# Reading a minibinder interface with the toxin VapC

An arginine sits on a loop of the target, the toxin VapC from the TACK group, amid helices that expose leucines, isoleucines, valines and charged residues. A 63-residue minibinder lays three helices across this site. Every structure and binding outcome here is computed by a model, and none is measured.

Target sequence: MDKGSKKREVEVLDASSIGILLGKMREKAVELLEGMITLDLAVYELGNLIWKEFFLKEKISRSEALDRAGDLAKVLGLMNLEKLRKEEDVKGAMMLAADLGLTFYDASYLYIAKSRNAILITEDGELLEKAKEAGVRAISAEEYLRARKLPS

Starting binder: DDDDDDDDDDAFFSFLAEGVATVLLTAAEDMRRRGANPRLIRRLLRILEASGFPEEVRAFLSQ

Modelled complex:
Amino acid sequence: MDKGSKKREVEVLDASSIGILLGKMREKAVELLEGMITLDLAVYELGNLIWKEFFLKEKISRSEALDRAGDLAKVLGLMNLEKLRKEEDVKGAMMLAADLGLTFYDASYLYIAKSRNAILITEDGELLEKAKEAGVRAISAEEYLRARKLPS
Amino acid sequence: DDDDDDDDDDAFFSFLAEGVATVLLTAAEDMRRRGANPRLIRRLLRILEASGFPEEVRAFLSQ
């Protein structure tokens, strides 16, 4: 049992906020992201961004895309990846999506944040506003860094 | 279908362009210099070794 320890705020990051923290903090992001929560969905969202750069925009080669996919796995492997597996969780996320007019993807991040009493970190302005309606604290990655007085 | 001018994505791609192995090694060096996070340092070294960077791990440990 913990005794006398101050409560540590728990953070949930969506794919957009992970990208921002990595870009702004670089090596300092390693300590920051370690143990923070995201969904395994972020693997697919960020992986699809790399795929678009390679296949649609032709900005990187196939070899670069494979290397970046491996790098994505290394970075997300530092985080606590959650999954929506239980019927109650999938239904809970769907209820938030229906009640707030969110995509199921955004509602899934919101659901996990609500379930963990966590602050939600996202760059999505609509999700920031809708989280308030669900009683979830939500801020941008930049606001999070400023509140902790961390260098960007 | 390509109004993707989101600065958020640019930050992510800029990070990936540097190379994550370099970033992880720099983080491990910084934490060791500060005497911080020995468990996380070990975890980073395991990731680096499994990812094909055993020489870099060996060099780190020899310092």
């Amino acid at each position: 049992m913990d005794k006398g320890s101050k409560k540590r705020e728990v953070e949930v990051l969506d794919a957009s906020s992970i990208g921002i923290l990595l870009g702004k903090m670089r090596e300092k992001a390693v300590e920051l992201l370690e143990g923070m929560i995201t969904l395994d969905l972020a693997v697919y969202e960020l992986g699809n961004l790399i795929w678009k750069e390679f296949f649609l925009k032709e900005k990187i080669s196939r070899s670069e895309a494979l290397d970046r996919a491996g790098d994505l796995a290394k970075v997300l492997g530092l985080m606590n990846l959650e999954k929506l597996r239980k019927e109650e969780d999938v239904k809970g996320a769907m209820m938030l999506a229906a009640d707030l007019g969110l995509t199921f993807y955004d509602a899934s991040y919101l659901y996990i944040a609500k379930s963990r009493n966590a602050i939600l970190i996202t760059e999505d302005g609509e999700l920031l506003e809708k989280a308030k309606e669900a009683g979830v604290r939500a801020i941008s990655a930049e606001e999070y860094l400023r509140a902790r007085k961390l260098p960007s | 279908d390509d109004d993707d001018d989101d600065d958020d994505d640019d930050a992510f791609f800029s990070f990936l362009a540097e190379g994550v192995a370099t970033v992880l090694l720099t983080a491990a060096e910084d934490m060791r210099r500060r005497g911080a996070n020995p468990r996380l340092i070990r975890r980073l070294l395991r990731i680096l070794e499994a990812s094909g960077f055993p020489e870099e791990v060996r060099a780190f440990l020899s310092q």

Each step makes substitutions in the best design so far and is compared with it. Substitutions always refer to the binder.

## Step 1: p.Phe15Gln

With p.Phe15Gln, predicted affinity falls sharply. In the binder's first helix, Phe15 rests against target Leu22, Val75 and the loop arginine, Arg26. The variant has no reliable pose, probably because a polar amide replaces the ring poorly on this largely greasy surface.

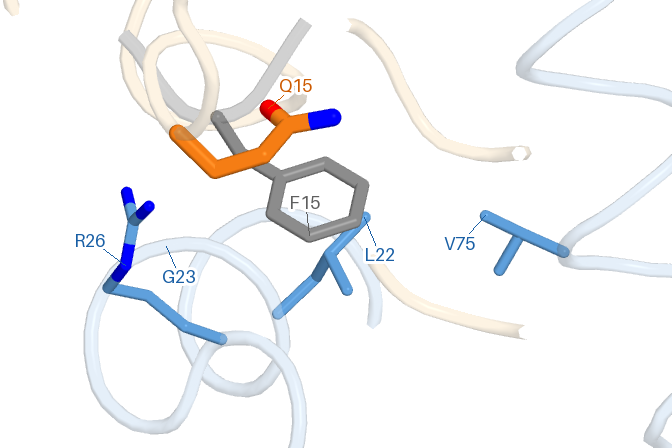
Binder p.Phe15Gln, with the old side chain gray, the new one orange, and target Leu22, Gly23, Arg26 and Val75 blue. In every panel, a dashed line is a polar contact in that particular model; the text follows the consensus of the predictions, so the two can differ.

## Step 2: p.Phe12Leu, p.Glu18Asn, p.Arg34Val

Predicted affinity falls when p.Phe12Leu, p.Glu18Asn and p.Arg34Val are combined. Binder Phe12 touches target Gly19, Leu22, Leu46, Ile50 and Leu72, whereas the smaller leucine keeps only Gly19 and Leu46. Binder Glu18 and Arg34 also give up salt bridges to target Arg26 and Glu31, respectively, so lost packing, lost charge pairing or both could be responsible.

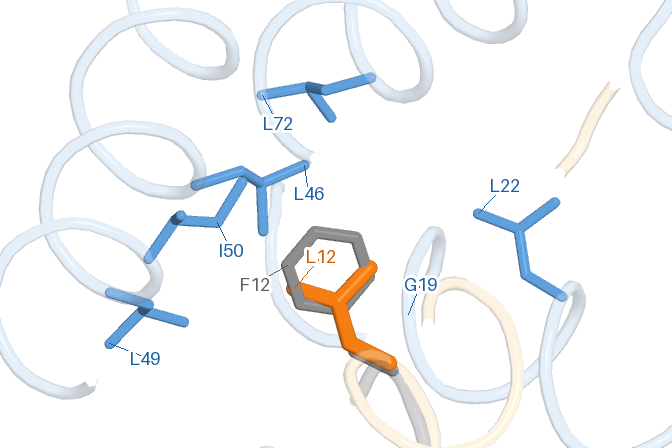
Binder p.Phe12Leu among target Gly19, Leu22, Leu46, Ile50 and Leu72.

## Step 3: p.Phe12Gly

On its own, p.Phe12Gly brings a steep fall in predicted affinity. The binder cannot be placed with confidence. Glycine leaves nothing to fill the hydrophobic pocket and may also loosen the first helix.

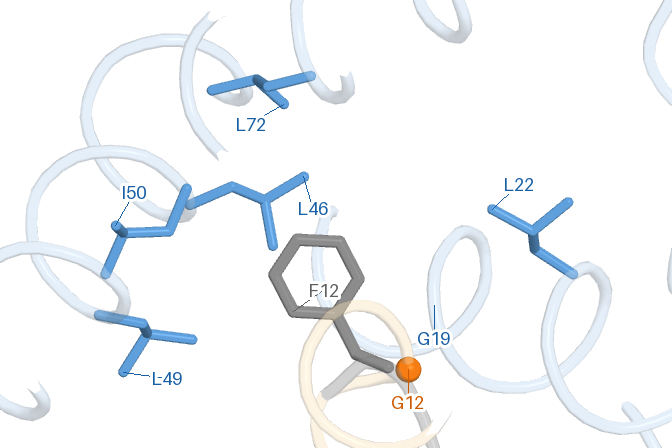
Binder p.Phe12Gly with target Leu22, Leu46, Ile50 and Leu72.

## Step 4: p.Phe13Gln

The substitution p.Phe13Gln leaves predicted affinity about level. Binder Phe13 lies against target Leu49 and Glu53. Glutamine keeps the Glu53 contact and hydrogen-bonds to target Arg68 and the Leu49 backbone, plausibly compensating for the ring. The starting binder remains the best design so far.

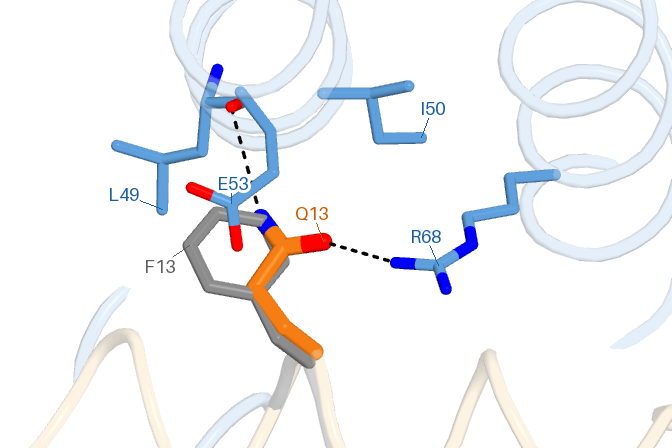
Binder p.Phe13Gln beside target Leu49, Ile50, Glu53 and Arg68.

## Step 5: p.Leu24Phe

Predicted affinity rises with p.Leu24Phe. From the binder's second helix, leucine only grazes target Val30 and Leu78. Phenylalanine settles against both and reaches target Lys74 and Val75, apparently filling spare hydrophobic space. It is carried forward.

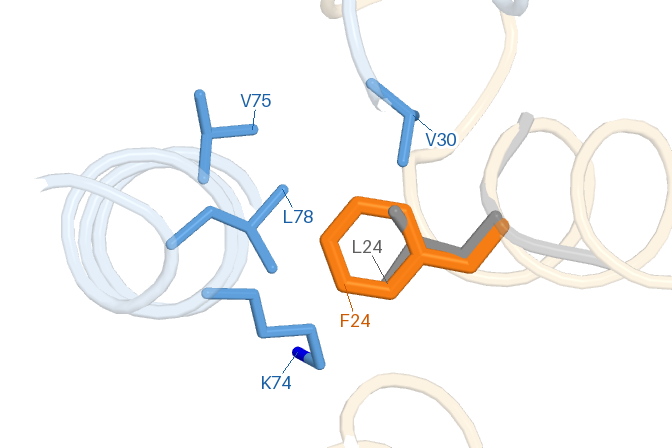
Binder p.Leu24Phe with target Val30, Lys74, Val75 and Leu78.

## Step 6: p.Val20Ala, p.Phe24Tyr, p.Leu44Val

Together, p.Val20Ala, p.Phe24Tyr and p.Leu44Val make predicted affinity fall heavily. No dependable pose emerges. The changes shorten binder Val20, against target Asp71, Lys74 and Val75, and binder Leu44, against target Val30 and Leu78. Tyrosine meanwhile brings a hydroxyl that may be costly to bury, though the effects cannot be separated.

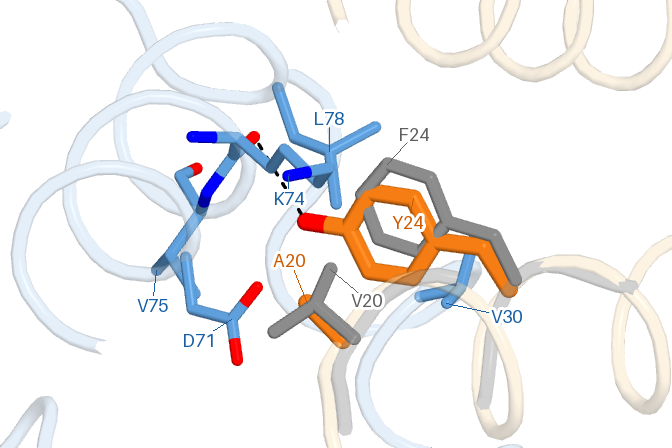
Binder p.Phe24Tyr and p.Val20Ala near target Val30, Asp71, Lys74, Val75 and Leu78.

## Step 7: p.Leu16Ala, p.Leu40Ile, p.Ser51Ala

After p.Leu16Ala, p.Leu40Ile and p.Ser51Ala, predicted affinity falls. Binder position 16 keeps target Arg68 but loses Ile50, while position 40, in the third helix, keeps target Glu34 but loses Val30 and Glu31. Binder position 51 still touches target Lys74. Thinner packing where the leucines were is a likely cause.

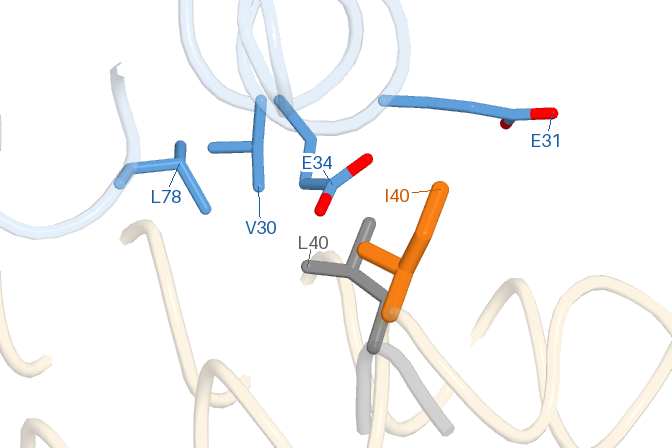
Binder p.Leu40Ile beside target Val30, Glu31, Glu34 and Leu78.

## Step 8: p.Phe13Gln

Repeated in the binder carrying Phe24, p.Phe13Gln again barely moves predicted affinity. Ring packing on target Leu49 gives way to the same hydrogen bonds, suggesting that this spot accepts either chemistry. Binder Phe13 stays.

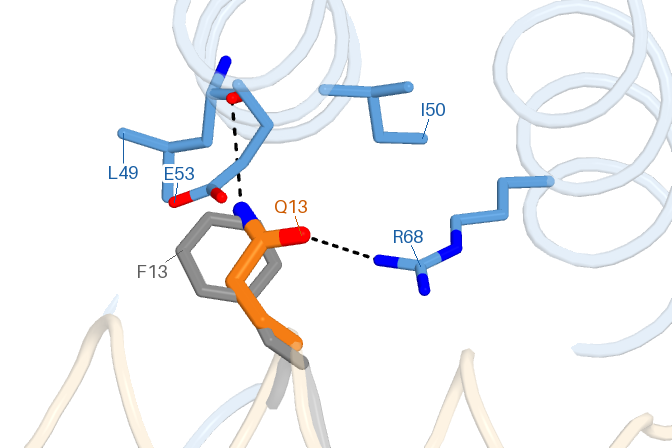
Binder p.Phe13Gln with target Leu49, Glu53 and Arg68.

## Step 9: p.Asp7Gly, p.Ala27Ile, p.Leu40Glu

Combining p.Asp7Gly, p.Ala27Ile and p.Leu40Glu gives a large fall in predicted affinity. The pose is uncertain, so only the old contacts offer clues. Binder Glu40 would put negative charge beside target Glu31 and Glu34, and binder Ile27 might crowd target Glu27 and Val30. Binder Asp7, in a loop, has no lasting contact to lose.

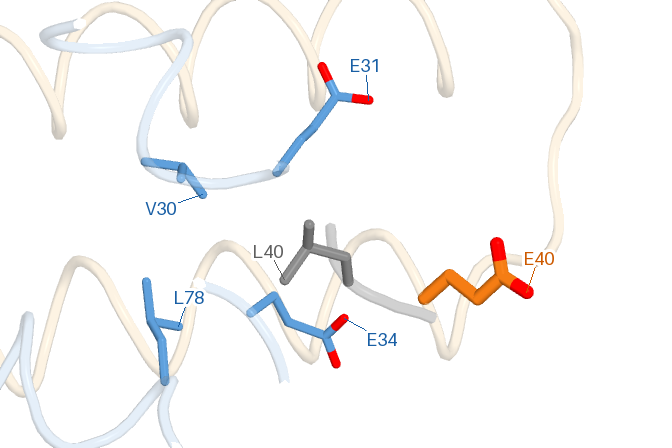
Binder p.Leu40Glu, laid onto the earlier design's pose, near target Val30, Glu31 and Glu34.

## Step 10: p.Asp30Pro

With p.Asp30Pro, predicted affinity falls steeply. Binder Asp30 sits near the like-charged target Glu31, and proline makes no stable contact, so contacts do not explain the loss. Lacking a backbone NH, proline probably disrupts the second helix.

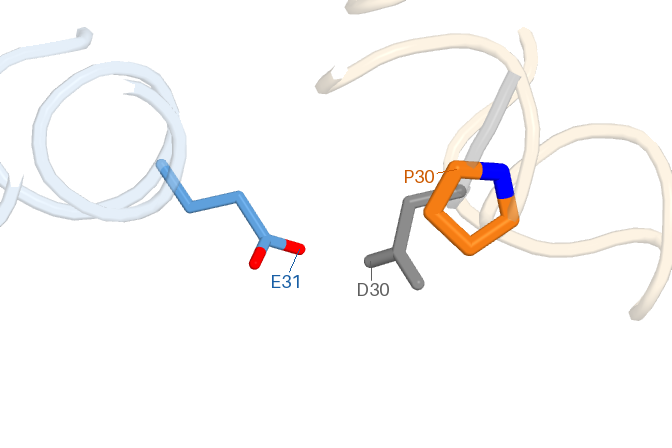
Binder p.Asp30Pro and target Glu31.

## Step 11: p.Val20Phe, p.Phe24Tyr

Pairing p.Val20Phe with p.Phe24Tyr makes predicted affinity fall sharply. The model finds no convincing placement. A ring at binder position 20 may crowd target Asp71, Lys74 and Val75. Binder Tyr24, shared with step 6, is also suspect but is not tested alone.

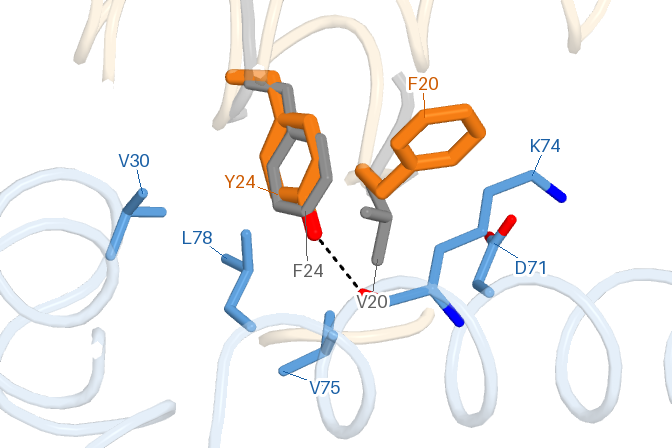
Binder p.Phe24Tyr and p.Val20Phe with target Val30, Asp71, Lys74, Val75 and Leu78.

## Step 12: p.Phe15Leu

The substitution p.Phe15Leu causes a large fall in predicted affinity. As with glutamine, no reliable pose remains. Hydrophobicity alone seems insufficient: spanning target Leu22 and Val75 may take the ring's size and flat shape.

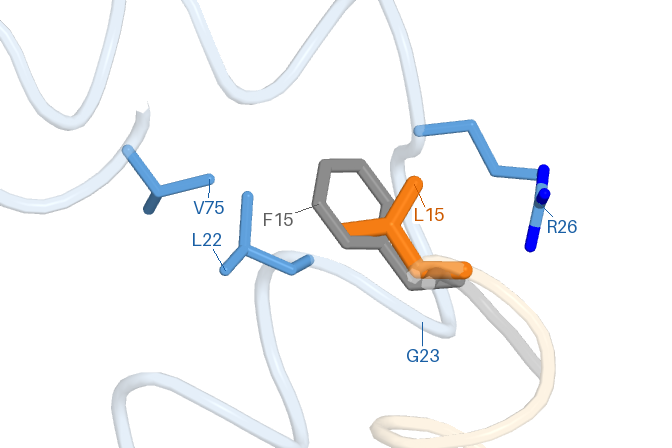
Binder p.Phe15Leu beside target Leu22, Gly23, Arg26 and Val75.

## Step 13: p.Ala11Gln, p.Val23Ile

With p.Ala11Gln and p.Val23Ile, predicted affinity rises. Binder Gln11 keeps alanine's contact with target Ile20, reaches Gly23 and hydrogen-bonds to the target's Lys24 backbone. Binder Ile23 touches target Glu27, as valine does. The new contacts point toward glutamine, but its contribution is not isolated. Both substitutions are kept.

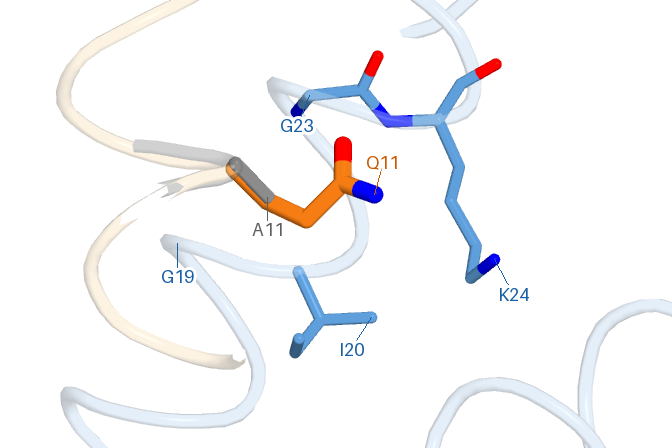
Binder p.Ala11Gln with target Gly19, Ile20, Gly23 and Lys24.

## Step 14: p.Phe12Leu, p.Phe15Asp, p.Asn37Lys

Under p.Phe12Leu, p.Phe15Asp and p.Asn37Lys, predicted affinity falls a long way. The binder shifts, and its positions 12 and 15 disengage, consistent with a smaller side chain and a charge suiting the hydrophobic patch poorly. In a binder loop, Lys37 merely brushes target Glu31, where asparagine makes a hydrogen bond.

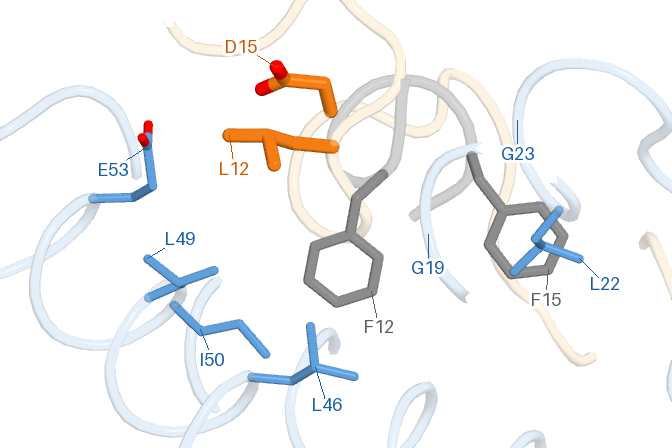
Binder p.Phe12Leu and p.Phe15Asp near target Gly19, Leu22, Leu46 and Ile50.

## Step 15: p.Phe12Tyr, p.Ala27Met, p.Leu40Phe

Introducing p.Phe12Tyr, p.Ala27Met and p.Leu40Phe makes predicted affinity fall heavily. There is no trustworthy pose to inspect. Tyrosine may force a hydroxyl among target Leu22, Ile50 and Leu72, while the other enlarged side chains could crowd target Val30. Any of them might be responsible.

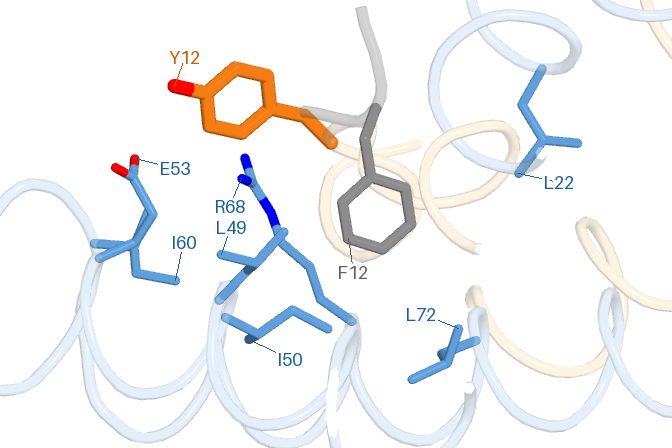
Binder p.Phe12Tyr, overlaid on the earlier design's pose, with target Leu22, Ile50, Arg68 and Leu72.

## Step 16: p.Asp8Pro, p.Val20Ala, p.Ala21Val

The combination of p.Asp8Pro, p.Val20Ala and p.Ala21Val brings a rise in predicted affinity. Binder Pro8 removes a negative charge near target Glu123 and touches Ser16 and Glu123 as well as Ile20. It sits at the start of a helix, where proline is usually tolerated.

Binder Ala20 loses target Val75 but keeps its backbone hydrogen bond to Asp71, while binder Val21 just skims target Asp71 and Lys74. Relief of repulsion is a plausible explanation, though no substitution earns sole credit. All three are carried forward.

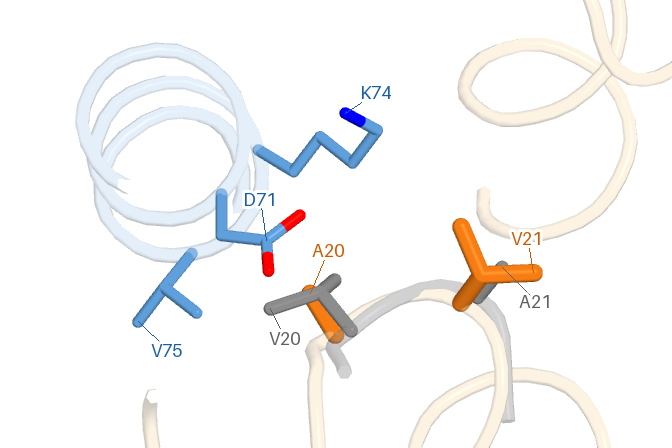
Binder p.Val20Ala and p.Ala21Val beside target Asp71, Lys74 and Val75.

## Step 17: p.Asp9Gln

With p.Asp9Gln, predicted affinity holds about steady. Either side chain leans on target Leu49, so the charge seems to matter little. The substitution is not kept.

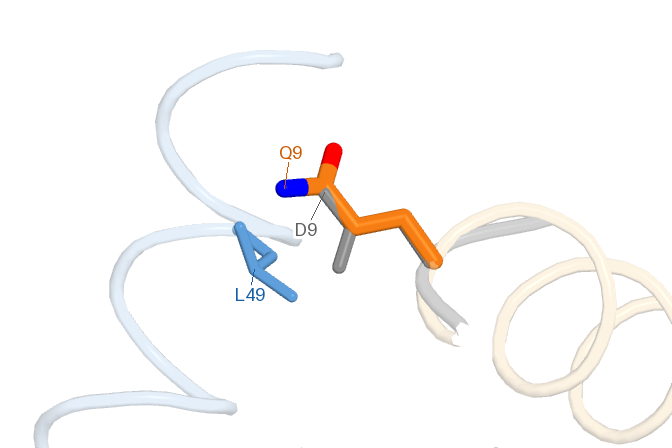
Binder p.Asp9Gln and target Leu49.

## Step 18: p.Asp9Gln, p.Arg43Lys

Making p.Asp9Gln alongside p.Arg43Lys leaves predicted affinity essentially unchanged. Binder Gln9 still touches target Leu49. Binder Lys43 retains the salt bridge to target Glu34 but loses arginine's hydrogen bond to the Gly77 backbone and its packing against Leu78. The charge pair may be sufficient here. Neither substitution is adopted.

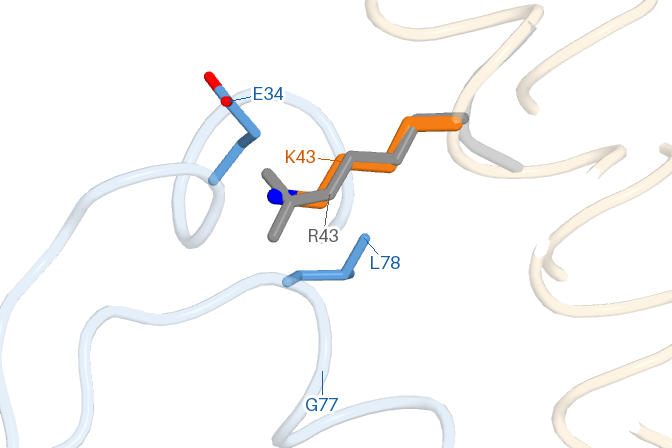
Binder p.Arg43Lys with target Glu34, Gly77 and Leu78.

## Step 19: p.Thr26Arg

After p.Thr26Arg, predicted affinity stays roughly level. The binder's new arginine keeps threonine's contact with target Glu27 and adds a salt bridge to it. The cost of desolvating and ordering a long side chain may cancel that gain, and threonine stays.

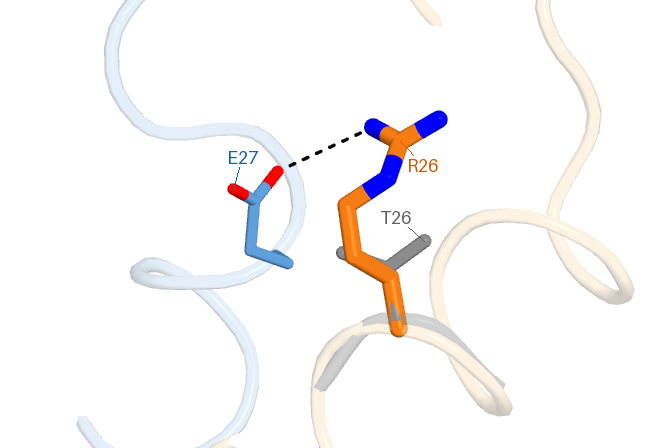
Binder p.Thr26Arg beside target Glu27.

## The resulting design

The best design overall comes from step 16 and carries p.Asp8Pro, p.Ala11Gln, p.Val20Ala, p.Ala21Val, p.Val23Ile and p.Leu24Phe. Its predicted affinity is far above that of the starting binder, and its interface is modelled with confidence.

Final binder: DDDDDDDPDDQFFSFLAEGAVTIFLTAAEDMRRRGANPRLIRRLLRILEASGFPEEVRAFLSQ

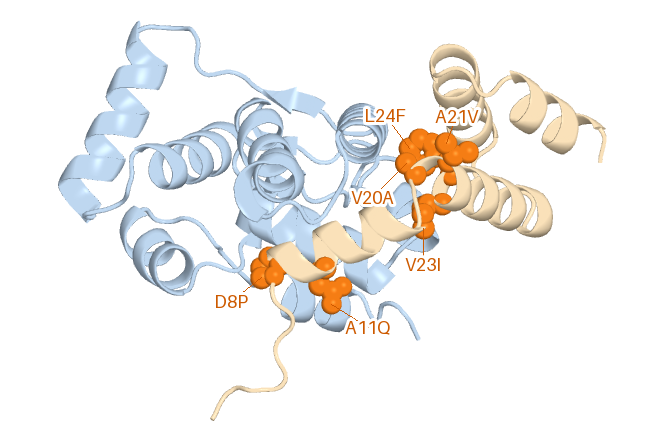
The whole final complex, with the target pale blue, the binder pale orange and side chains that differ from the start as orange spheres.

## What this target wants from a binder

The predictions favor phenylalanine at binder positions 12, 15 and 24. The first fills the pocket of target Leu22, Leu46, Ile50 and Leu72, the second spans target Leu22 and Val75, and the third covers target Val30, Lys74, Val75 and Leu78.

On the weaker evidence of combined substitutions, they also favor binder leucines at 16, 40 and 44, small residues at 20 and 27, proline at 8 and a glutamine at 11 that reaches the target backbone. The favored design pairs binder Glu18 with target Arg26, and binder Arg34 and Arg43 with target Glu31 and Glu34. Binder positions 9, 13, 26 and 43 accept the polar replacements tried, without predicted gain.

The predictions argue against shrinking binder Phe12 or Phe15 and against proline inside the second helix. More tentatively, they disfavor tyrosine at binder positions 12 and 24, and acidic side chains facing the target's glutamates.